The target is a DUF6950 domain-containing protein from an unclassified Devosia, possibly just one domain of it.

Target sequence: MQRKLIEFLHASAGRRFVLGQNDCCLLMADWWKAVHGVDPVPEWRGAYRTEAEKHALIEREGGLPAFINRLADAVGAKPTDSPAMGDIGIIDHNGVPYGAICTGTAGPAKCWAVRSETGIAFVTAPTVIAAWSIHE

Starting minibinder sequence: NNFTRREREGYERLKKMLMESYGLSEKEAEELIKDLMGVENEEDLERVQRKFPQFTLEQVDLFLYMYRLEMAIARQ

Folding the sequences together gives this model.
């Protein structure tokens, strides 16, 4: 798990940011797929190409937290209030929700990885809106 | 230095990745990892990035995470 996460984040950081393929909403889904071999959101790949289209899709789902919660339920992801390394979640960073991967406590307080336009960014000790175990 | 065998393996794994994926010489990779060992805050991270300007701050932060995780794995 730990070394698989290192390799995943490194590979993801090397991919170009592309809305609807490799973006802030899809990082968690890509990680779930890397671990379990099942894409939790196949219908979202290529379904939007602009921020406006992404916002419209998310709004139709009831917002990012509601959307991710439904996807977690659909794949049978178990909620956790004590996220560990590799777990997926939604964090609040400066008033904005992000889909994120818990990266554990390698040094400082628990970190979360998010996908930015330029790569992978780490957020230390954010407010965690919701989290799910990466294990089935 | 005082690395255990497992810590040495993690260090060597990161060094190899830096050389193979980013074309650093062995000396450059060793220097980067040495500098990462000393990072305690954002200012330190920025200082490392200025020494290796071919990398973005996000990339240096990722390398720091990778180093710290390899050491955490080795120390379990």
């Amino acid at each position: 798990m730990q070394r698989k996460l290192i390799e995943f984040l490194h590979a993801s950081a090397g991919r170009r940011f592309v809305l609807g393929q490799n973006d802030c909403c899809l990082l968690m889904a890509d990680w779930w797929k890397a671990v379990h071999g099942v894409d939790p959101v196949p219908e979202w790949r290529g379904a939007y190409r602009t921020e406006a289209e992404k916002h419209a899709l998310i709004e139709r789902e009831g917002g990012l937290p509601a959307f991710i919660n439904r996807l977690a339920d659909a794949v049978g992801a178990k909620p956790t209030d004590s996220p560990a390394m590799g777990d997926i979640g939604i964090i609040d960073h400066n008033g904005v929700p992000y889909g994120a991967i818990c990266t554990g406590t390698a040094g400082p307080a628990k970190c979360w990885a998010v996908r930015s336009e330029t790569g992978i960014a780490f957020v230390t000790a954010p407010t965690v809106i919701a989290a799910w175990s990466i294990h089935e | 230095n005082n690395f255990t065998r497992r810590e040495r393996e993690g260090y060597e794994r990161l060094k190899k990745m830096l050389m193979e994926s980013y074309g650093l010489s062995e000396k450059e990779a060793e220097e980067l990892i040495k500098d990462l060992m000393g990072v305690e805050n954002e200012e330190d991270l920025e200082r490392v990035q200025r020494k290796f300007p071919q990398f973005t701050l996000e990339q240096v932060d990722l390398f720091l995470y990778m180093y710290r995780l390899e050491m955490a794995i080795a120390r379990q």

All the structures and binding effects described here come from computation, and none has been measured.

The first trial is Q76L, in the loop at the binder's C-terminus, and predicted affinity decreases sharply. Q76 only grazes the target's Q2, and with leucine there the model cannot place the binder with confidence, so there are no new contacts to compare. Swapping an amide for a hydrocarbon removes any chance of a side-chain hydrogen bond to Q2, but so faint a contact hardly explains so large a drop. The starting design remains the incumbent.

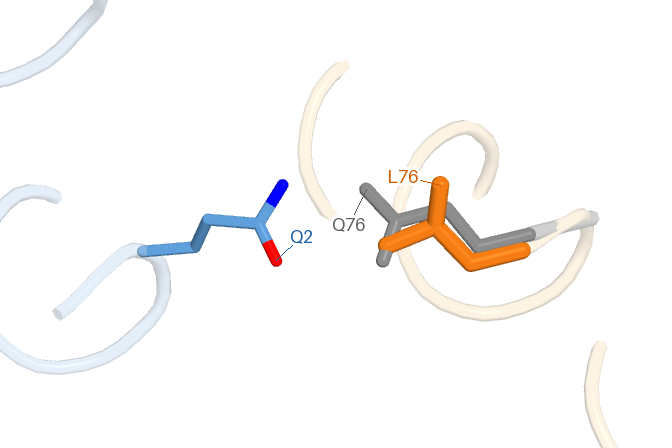
Q76L near the target's Q2, with the variant laid onto the earlier design's pose, the old side chain in gray, the new one in orange and target residues in blue. Throughout, dashed lines are the polar contacts of just the one model drawn; the discussion ignores those that don't recur across predictions.

Trial 2 makes A72E on the binder's helix 4, and the result is superior by the score. Neither the alanine nor the glutamate keeps a steady contact with the target. The one addition is farther back along the helix, where the binder's D61 now rests against the target's F122. Glutamate is comfortable on an exposed helical surface, but the contacts give no direct reason for the gain. E72 is carried forward.

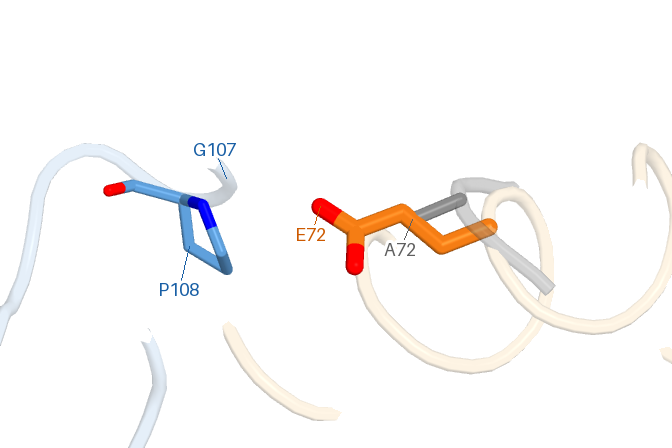
A72E, shown with the target's G107 and P108.

Trial 3 combines L62F and Y65H, both on helix 4, and predicted affinity increases. L62 lies against the target's H10 and F122. Phenylalanine keeps both and also reaches L9, A13 and I120, bridging a target helix and the strand beside it. The binder's Y65 touches the target's L9, T103 and F122 and hydrogen-bonds to the T103 backbone, whereas the smaller histidine gives up that bond and sits against C111 and F122.

Elsewhere, the binder's M66 picks up the target's L9 and I73 picks up I6, while the binder's Y22 loses its hydrogen bond and packing with H10, and D61 leaves F122. A broad aromatic ring looks well suited to the largely nonpolar patch around position 62, though this trial alone cannot divide the credit between the mutations. Both enter the incumbent.

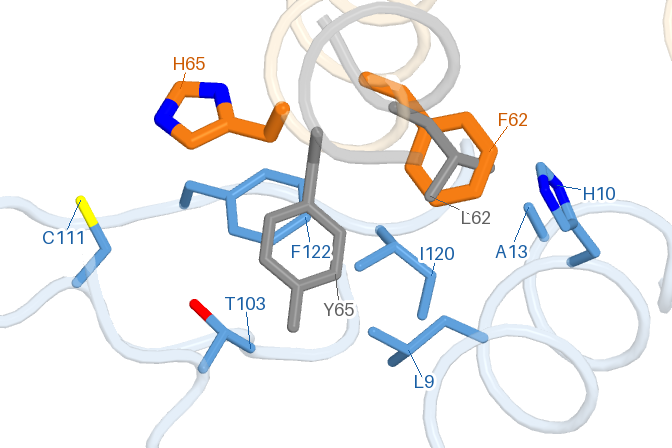
L62F and Y65H, with the target's L9, H10, A13, T103, C111, I120 and F122.

In trial 4, E58K on helix 4 makes the design much less likely to bind, by the model. The binder's E58 hydrogen-bonds to the target's S116 and T118 and to the backbone of G119, and lysine finds no lasting partner. Hydroxyls and a backbone NH can all donate to a carboxylate, while lysine, itself a donor, cannot accept from them. The rest of the interface shifts too: the binder's F62 loses the target's L9 and H10, and the binder's R13, L14 and E70 meet H10 instead. E58 probably anchors this end of the helix, and it stays.

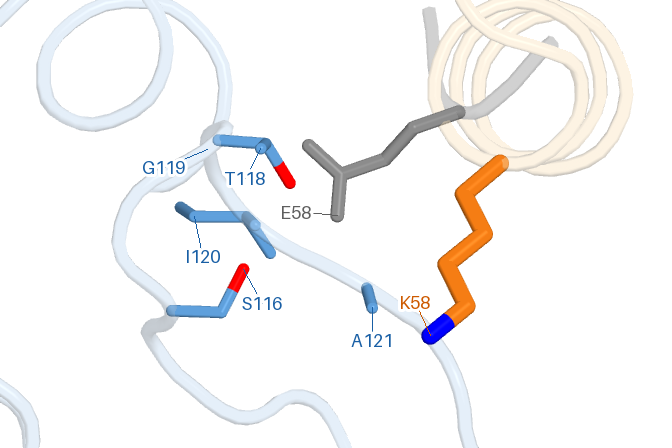
E58K beside the target's S116, T118, G119, I120 and A121.

M66I, the helix 4 mutation of trial 5, is predicted to be harmless but no improvement. Methionine stretches across I6, L9 and H10 on the target helix. The shorter, branched isoleucine reaches only I6, while the binder's I73 gains a contact with the target's M85. That gain may offset the loss, or methionine's extra reach may simply count for little. The incumbent keeps M66.

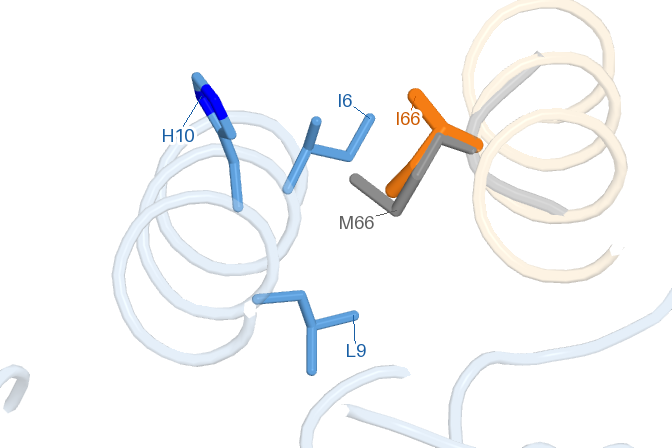
M66I, with the target's I6, L9 and H10.

Trial 6 tests F62H, which is predicted to be very harmful. Histidine still touches the target's L9, I120 and F122, but it lets go of H10 and A13, and the binder's M66 loses H10 as well. The imidazole is smaller than a phenyl ring, and its nitrogens need hydrogen-bond partners that these nonpolar side chains cannot offer. Being aromatic is apparently not enough here, and F62 is retained.

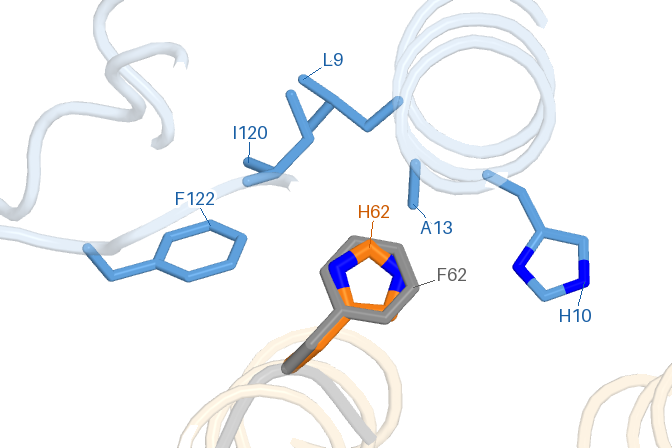
F62H among the target's L9, H10, A13, I120 and F122.

With L69N in trial 7, again on helix 4, predicted affinity decreases. The leucine nestles against the target's I6, M85 and T103. Asparagine keeps only I6 of these and forms a hydrogen bond to the target's Q2, as does the binder's E72. Packing thins on either side, with the binder's M66 losing L9 and H10 and I73 losing I6. The new polar bonds, which must compete with water, seem a poor exchange for the nonpolar contact given up. The mutation is dropped.

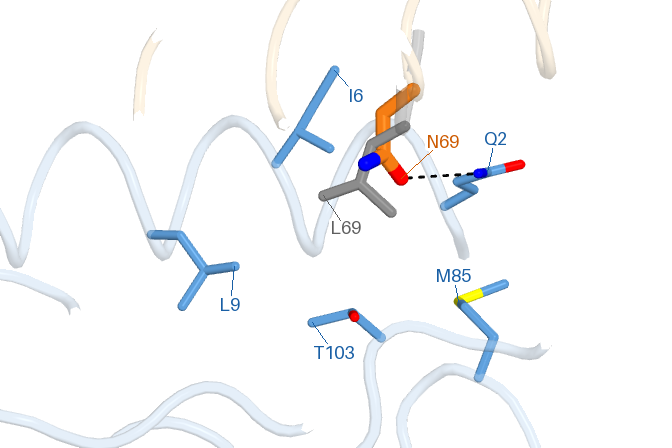
L69N, with the target's Q2, I6, L9, M85 and T103.

Trial 8 places L69Y at the same position, and it is far inferior by the score. Compared with leucine, tyrosine keeps the target's I6 and T103, trades M85 for F122, and hydrogen-bonds to both the side chain and the backbone of T103. That looks like a richer interface, so the contacts do not account for the result. The ring may be too bulky for the space, and it is notable that both asparagine and tyrosine lose M85. L69 remains in the incumbent.

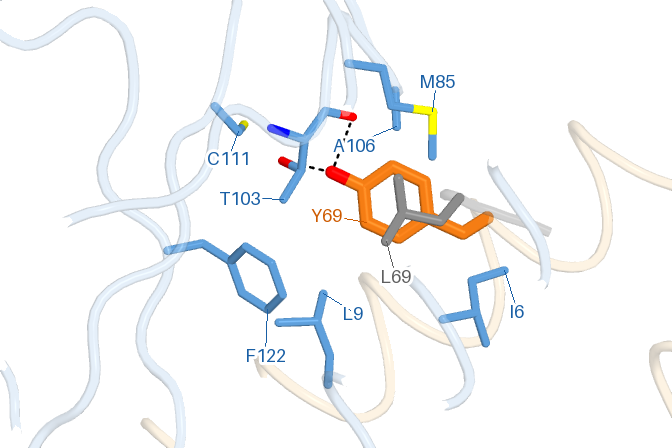
L69Y, with the target's I6, L9, M85, T103, A106, C111 and F122.

Trial 9 moves to the binder's helix 1 with S21R, and the design becomes more likely to bind, by the model. Serine makes no persistent contact, whereas arginine is long enough to lie against the target's H10. On helix 4, the binder's E72 also gains the target's G104, and I73 gains M85. The new contact at position 21 is packing, with no salt bridge, which suggests that reach matters more than charge. R21 joins the incumbent.

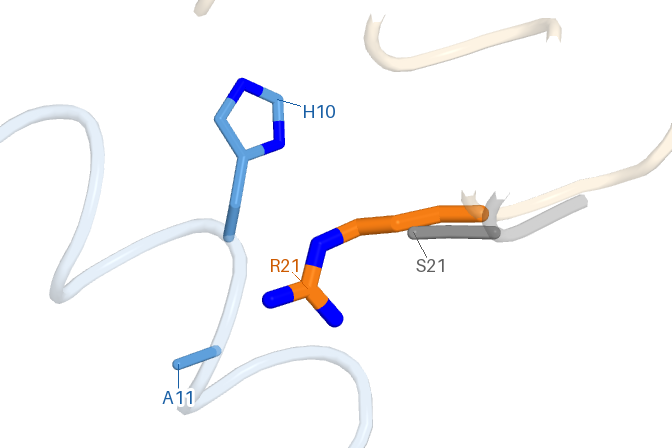
S21R next to the target's H10 and A11.

Trial 10 introduces M17V, a turn earlier on helix 1, and it is predicted to be helpful. Methionine and valine both lean on the target's H10, and no other contact changes. A compact side chain with less freedom to lose might fit more easily there, but the contacts themselves leave the gain unexplained. V17 is kept.

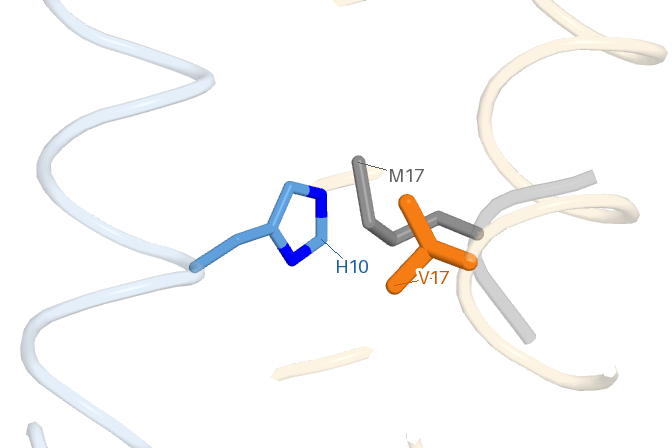
M17V beside the target's H10.

For F62P, in trial 11, predicted affinity decreases steeply. Of the patch that phenylalanine covers, proline touches only the target's F122. The binder's E58 also loses its hydrogen bonds to S116 and T118. On helix 1, the binder's R13 moves onto the target's H10, and R21 exchanges its packing there for a bond to the H10 backbone and a contact with G14. Proline has no backbone NH to continue a helix, so it probably distorts helix 4 as well as vacating the patch. The incumbent is unchanged.

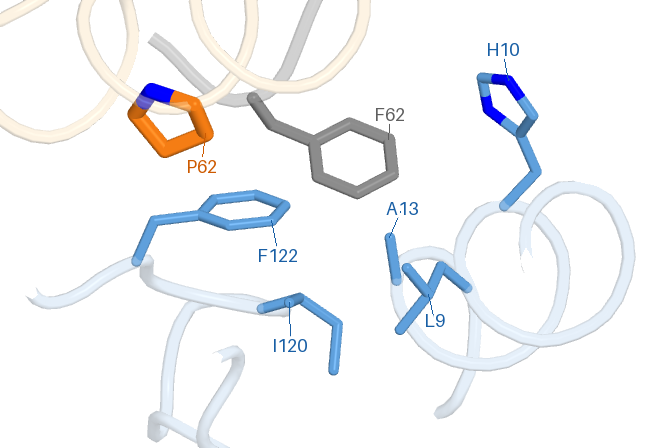
F62P, with the target's L9, H10, A13, I120 and F122.

Trial 12 tries I73D near the end of helix 4, and predicted affinity stays about the same. Isoleucine contacts the target's Q2 and I6. Aspartate keeps Q2, releases I6 and makes a salt bridge with R3, and the backbone of the binder's L69 gains a hydrogen bond to Q2. Against this, the binder's E72 loses the packing and backbone hydrogen bond it has by now with the target's T105, and E58 stops packing against T118. Gains and losses appear to cancel, and I73 stays.

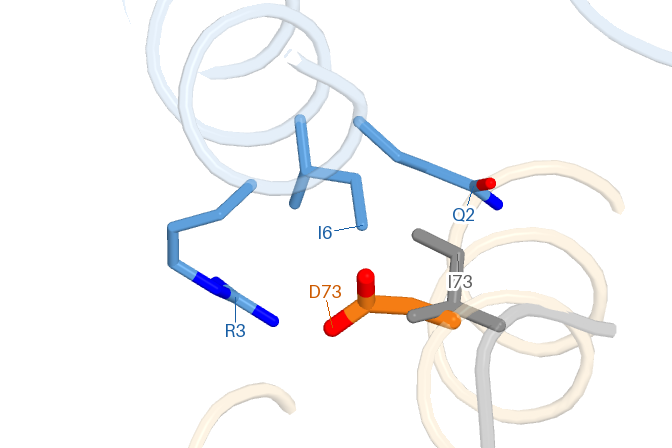
I73D, with the target's Q2, R3 and I6.

Trial 13 makes F62L, restoring the starting residue, and the change is expected to hurt. Leucine holds the target's I120 and F122 on the strand but no longer reaches L9, H10 or A13 on the helix. New contacts from the binder's E58 to I120 and from M66 to F122 do not make up the difference. Because H65 is left in place, this shows that phenylalanine contributes in its own right, at least in the present background. Its size seems to let it span both sides of the patch, and it remains.

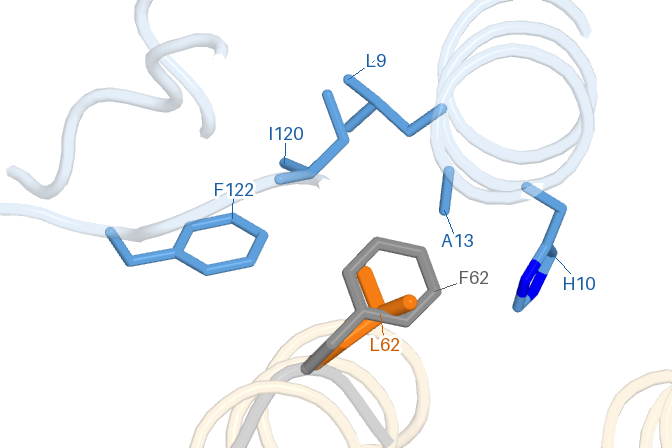
F62L, with the target's L9, H10, A13, I120 and F122.

Y22F on helix 1, in trial 14, is inferior by the score. The tyrosine merely brushes the target's A13, and phenylalanine has no steady contact at all. The binder's neighboring R21 comes off the target's H10, while I73 gains R3. Since Y22 has no hydrogen bond to the target in the incumbent, its hydroxyl may act indirectly, perhaps by helping to position helix 1 for the R21 contact. Y22 is retained.

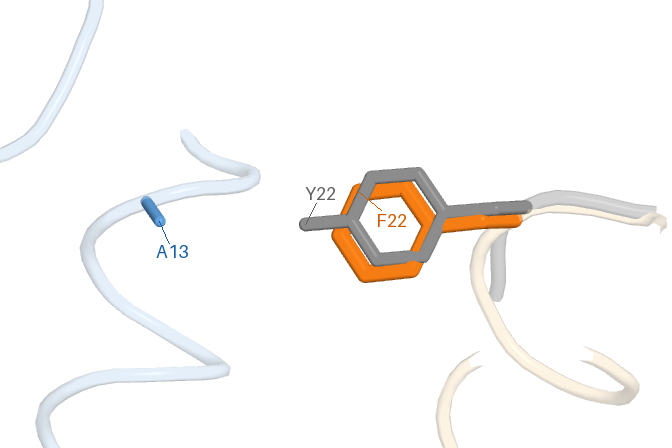
Y22F near the target's A13.

Trial 15 reverses a charge on helix 1 with R13E, which is expected neither to help nor to hurt. The binder's R13 sits close to the target's R3, a pairing of like charges. Glutamate removes that pairing but makes only glancing contact with R3 and forms no salt bridge. Water probably screens these flexible side chains enough that the sign matters little. The incumbent keeps R13.

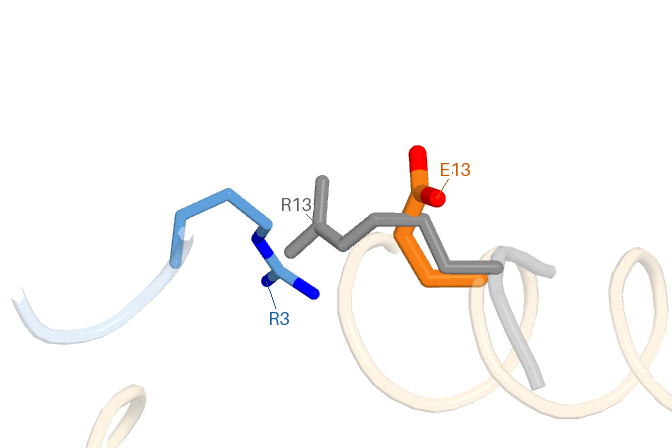
R13E opposite the target's R3.

In trial 16, R21M leaves the design about as likely to bind, by the model. Methionine lies against the target's H10 just as arginine does. Read alongside the serine comparison, this suggests that position 21 benefits from a long side chain and does not need a positive charge. With nothing gained, R21 stays.

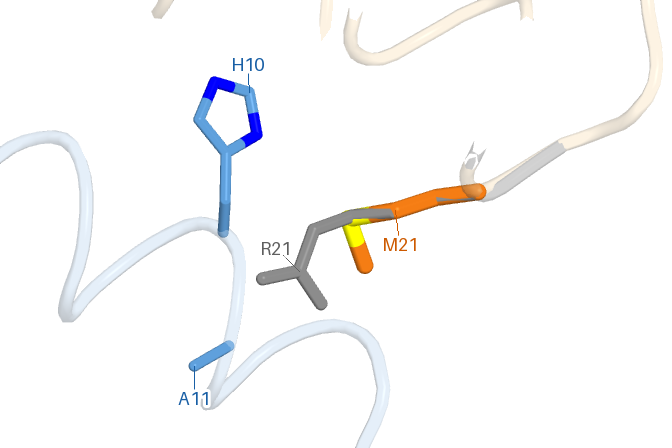
R21M, with the target's H10 and A11.

Trial 17 pairs H65L with L69I on helix 4, and together they are predicted to be harmful. Leucine at 65 touches the target's F122 as histidine does, and isoleucine at 69 meets I6, M85 and T103 as leucine does. The partners are unchanged, so they offer no explanation. Losing a flat ring against F122 or adding a β-branch within the helix could worsen the fit, but neither mutation can be singled out. Neither is adopted.

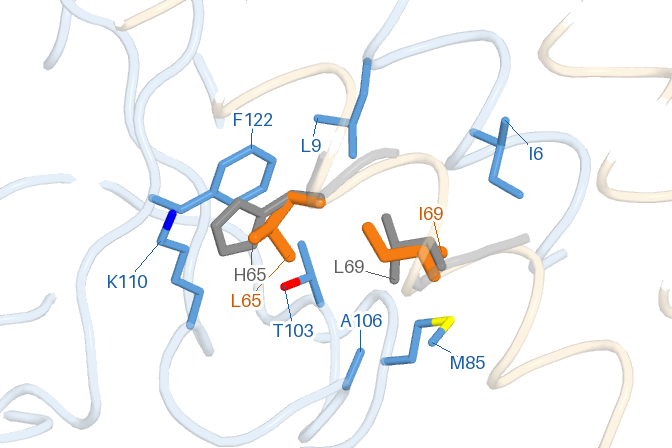
H65L and L69I, with the target's I6, L9, M85, T103, A106, K110 and F122.

The best design overall is the incumbent from trial 10, carrying M17V, S21R, L62F, Y65H and A72E. It is far superior to the start by the score, and its interface is modelled with confidence.

Final sequence: NNFTRREREGYERLKKVLMERYGLSEKEAEELIKDLMGVENEEDLERVQRKFPQFTLEQVDFFLHMYRLEMEIARQ

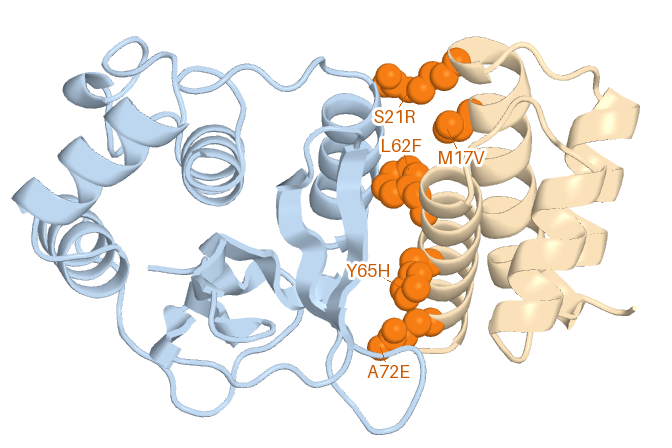
The whole final complex, with the target in pale blue, the binder in pale orange and the side chains that differ from the start as orange spheres.

For this target, the predictions favor a binder whose helix 4 lies across the target's N-terminal helix and the adjacent strands. Binder position 58 wants a hydrogen-bond acceptor such as glutamate for the target's S116, T118 and G119. Position 62 wants a large nonpolar ring spanning L9, H10, A13, I120 and F122, and position 69 does best with leucine against I6, M85 and T103. The binder's H65, against the target's F122, and M66, along I6, L9 and H10, fill the space between, although H65 is never tested alone and isoleucine serves about as well at 66.

Around that core, the predictions prefer valine over methionine at binder position 17 and a long side chain at 21, both against the target's H10, along with tyrosine at 22. They also favor glutamate at 72 and glutamine at 76, which in the final model hydrogen-bond to the target's T105 backbone and Q2, respectively. Adding acidic residues at 13 or 73, near the target's R3, brings no predicted gain. The changes they argue against are lysine at 58, a smaller, polar or helix-breaking residue at 62, leucine at 76, and asparagine or tyrosine at 69, even though both offer new hydrogen bonds.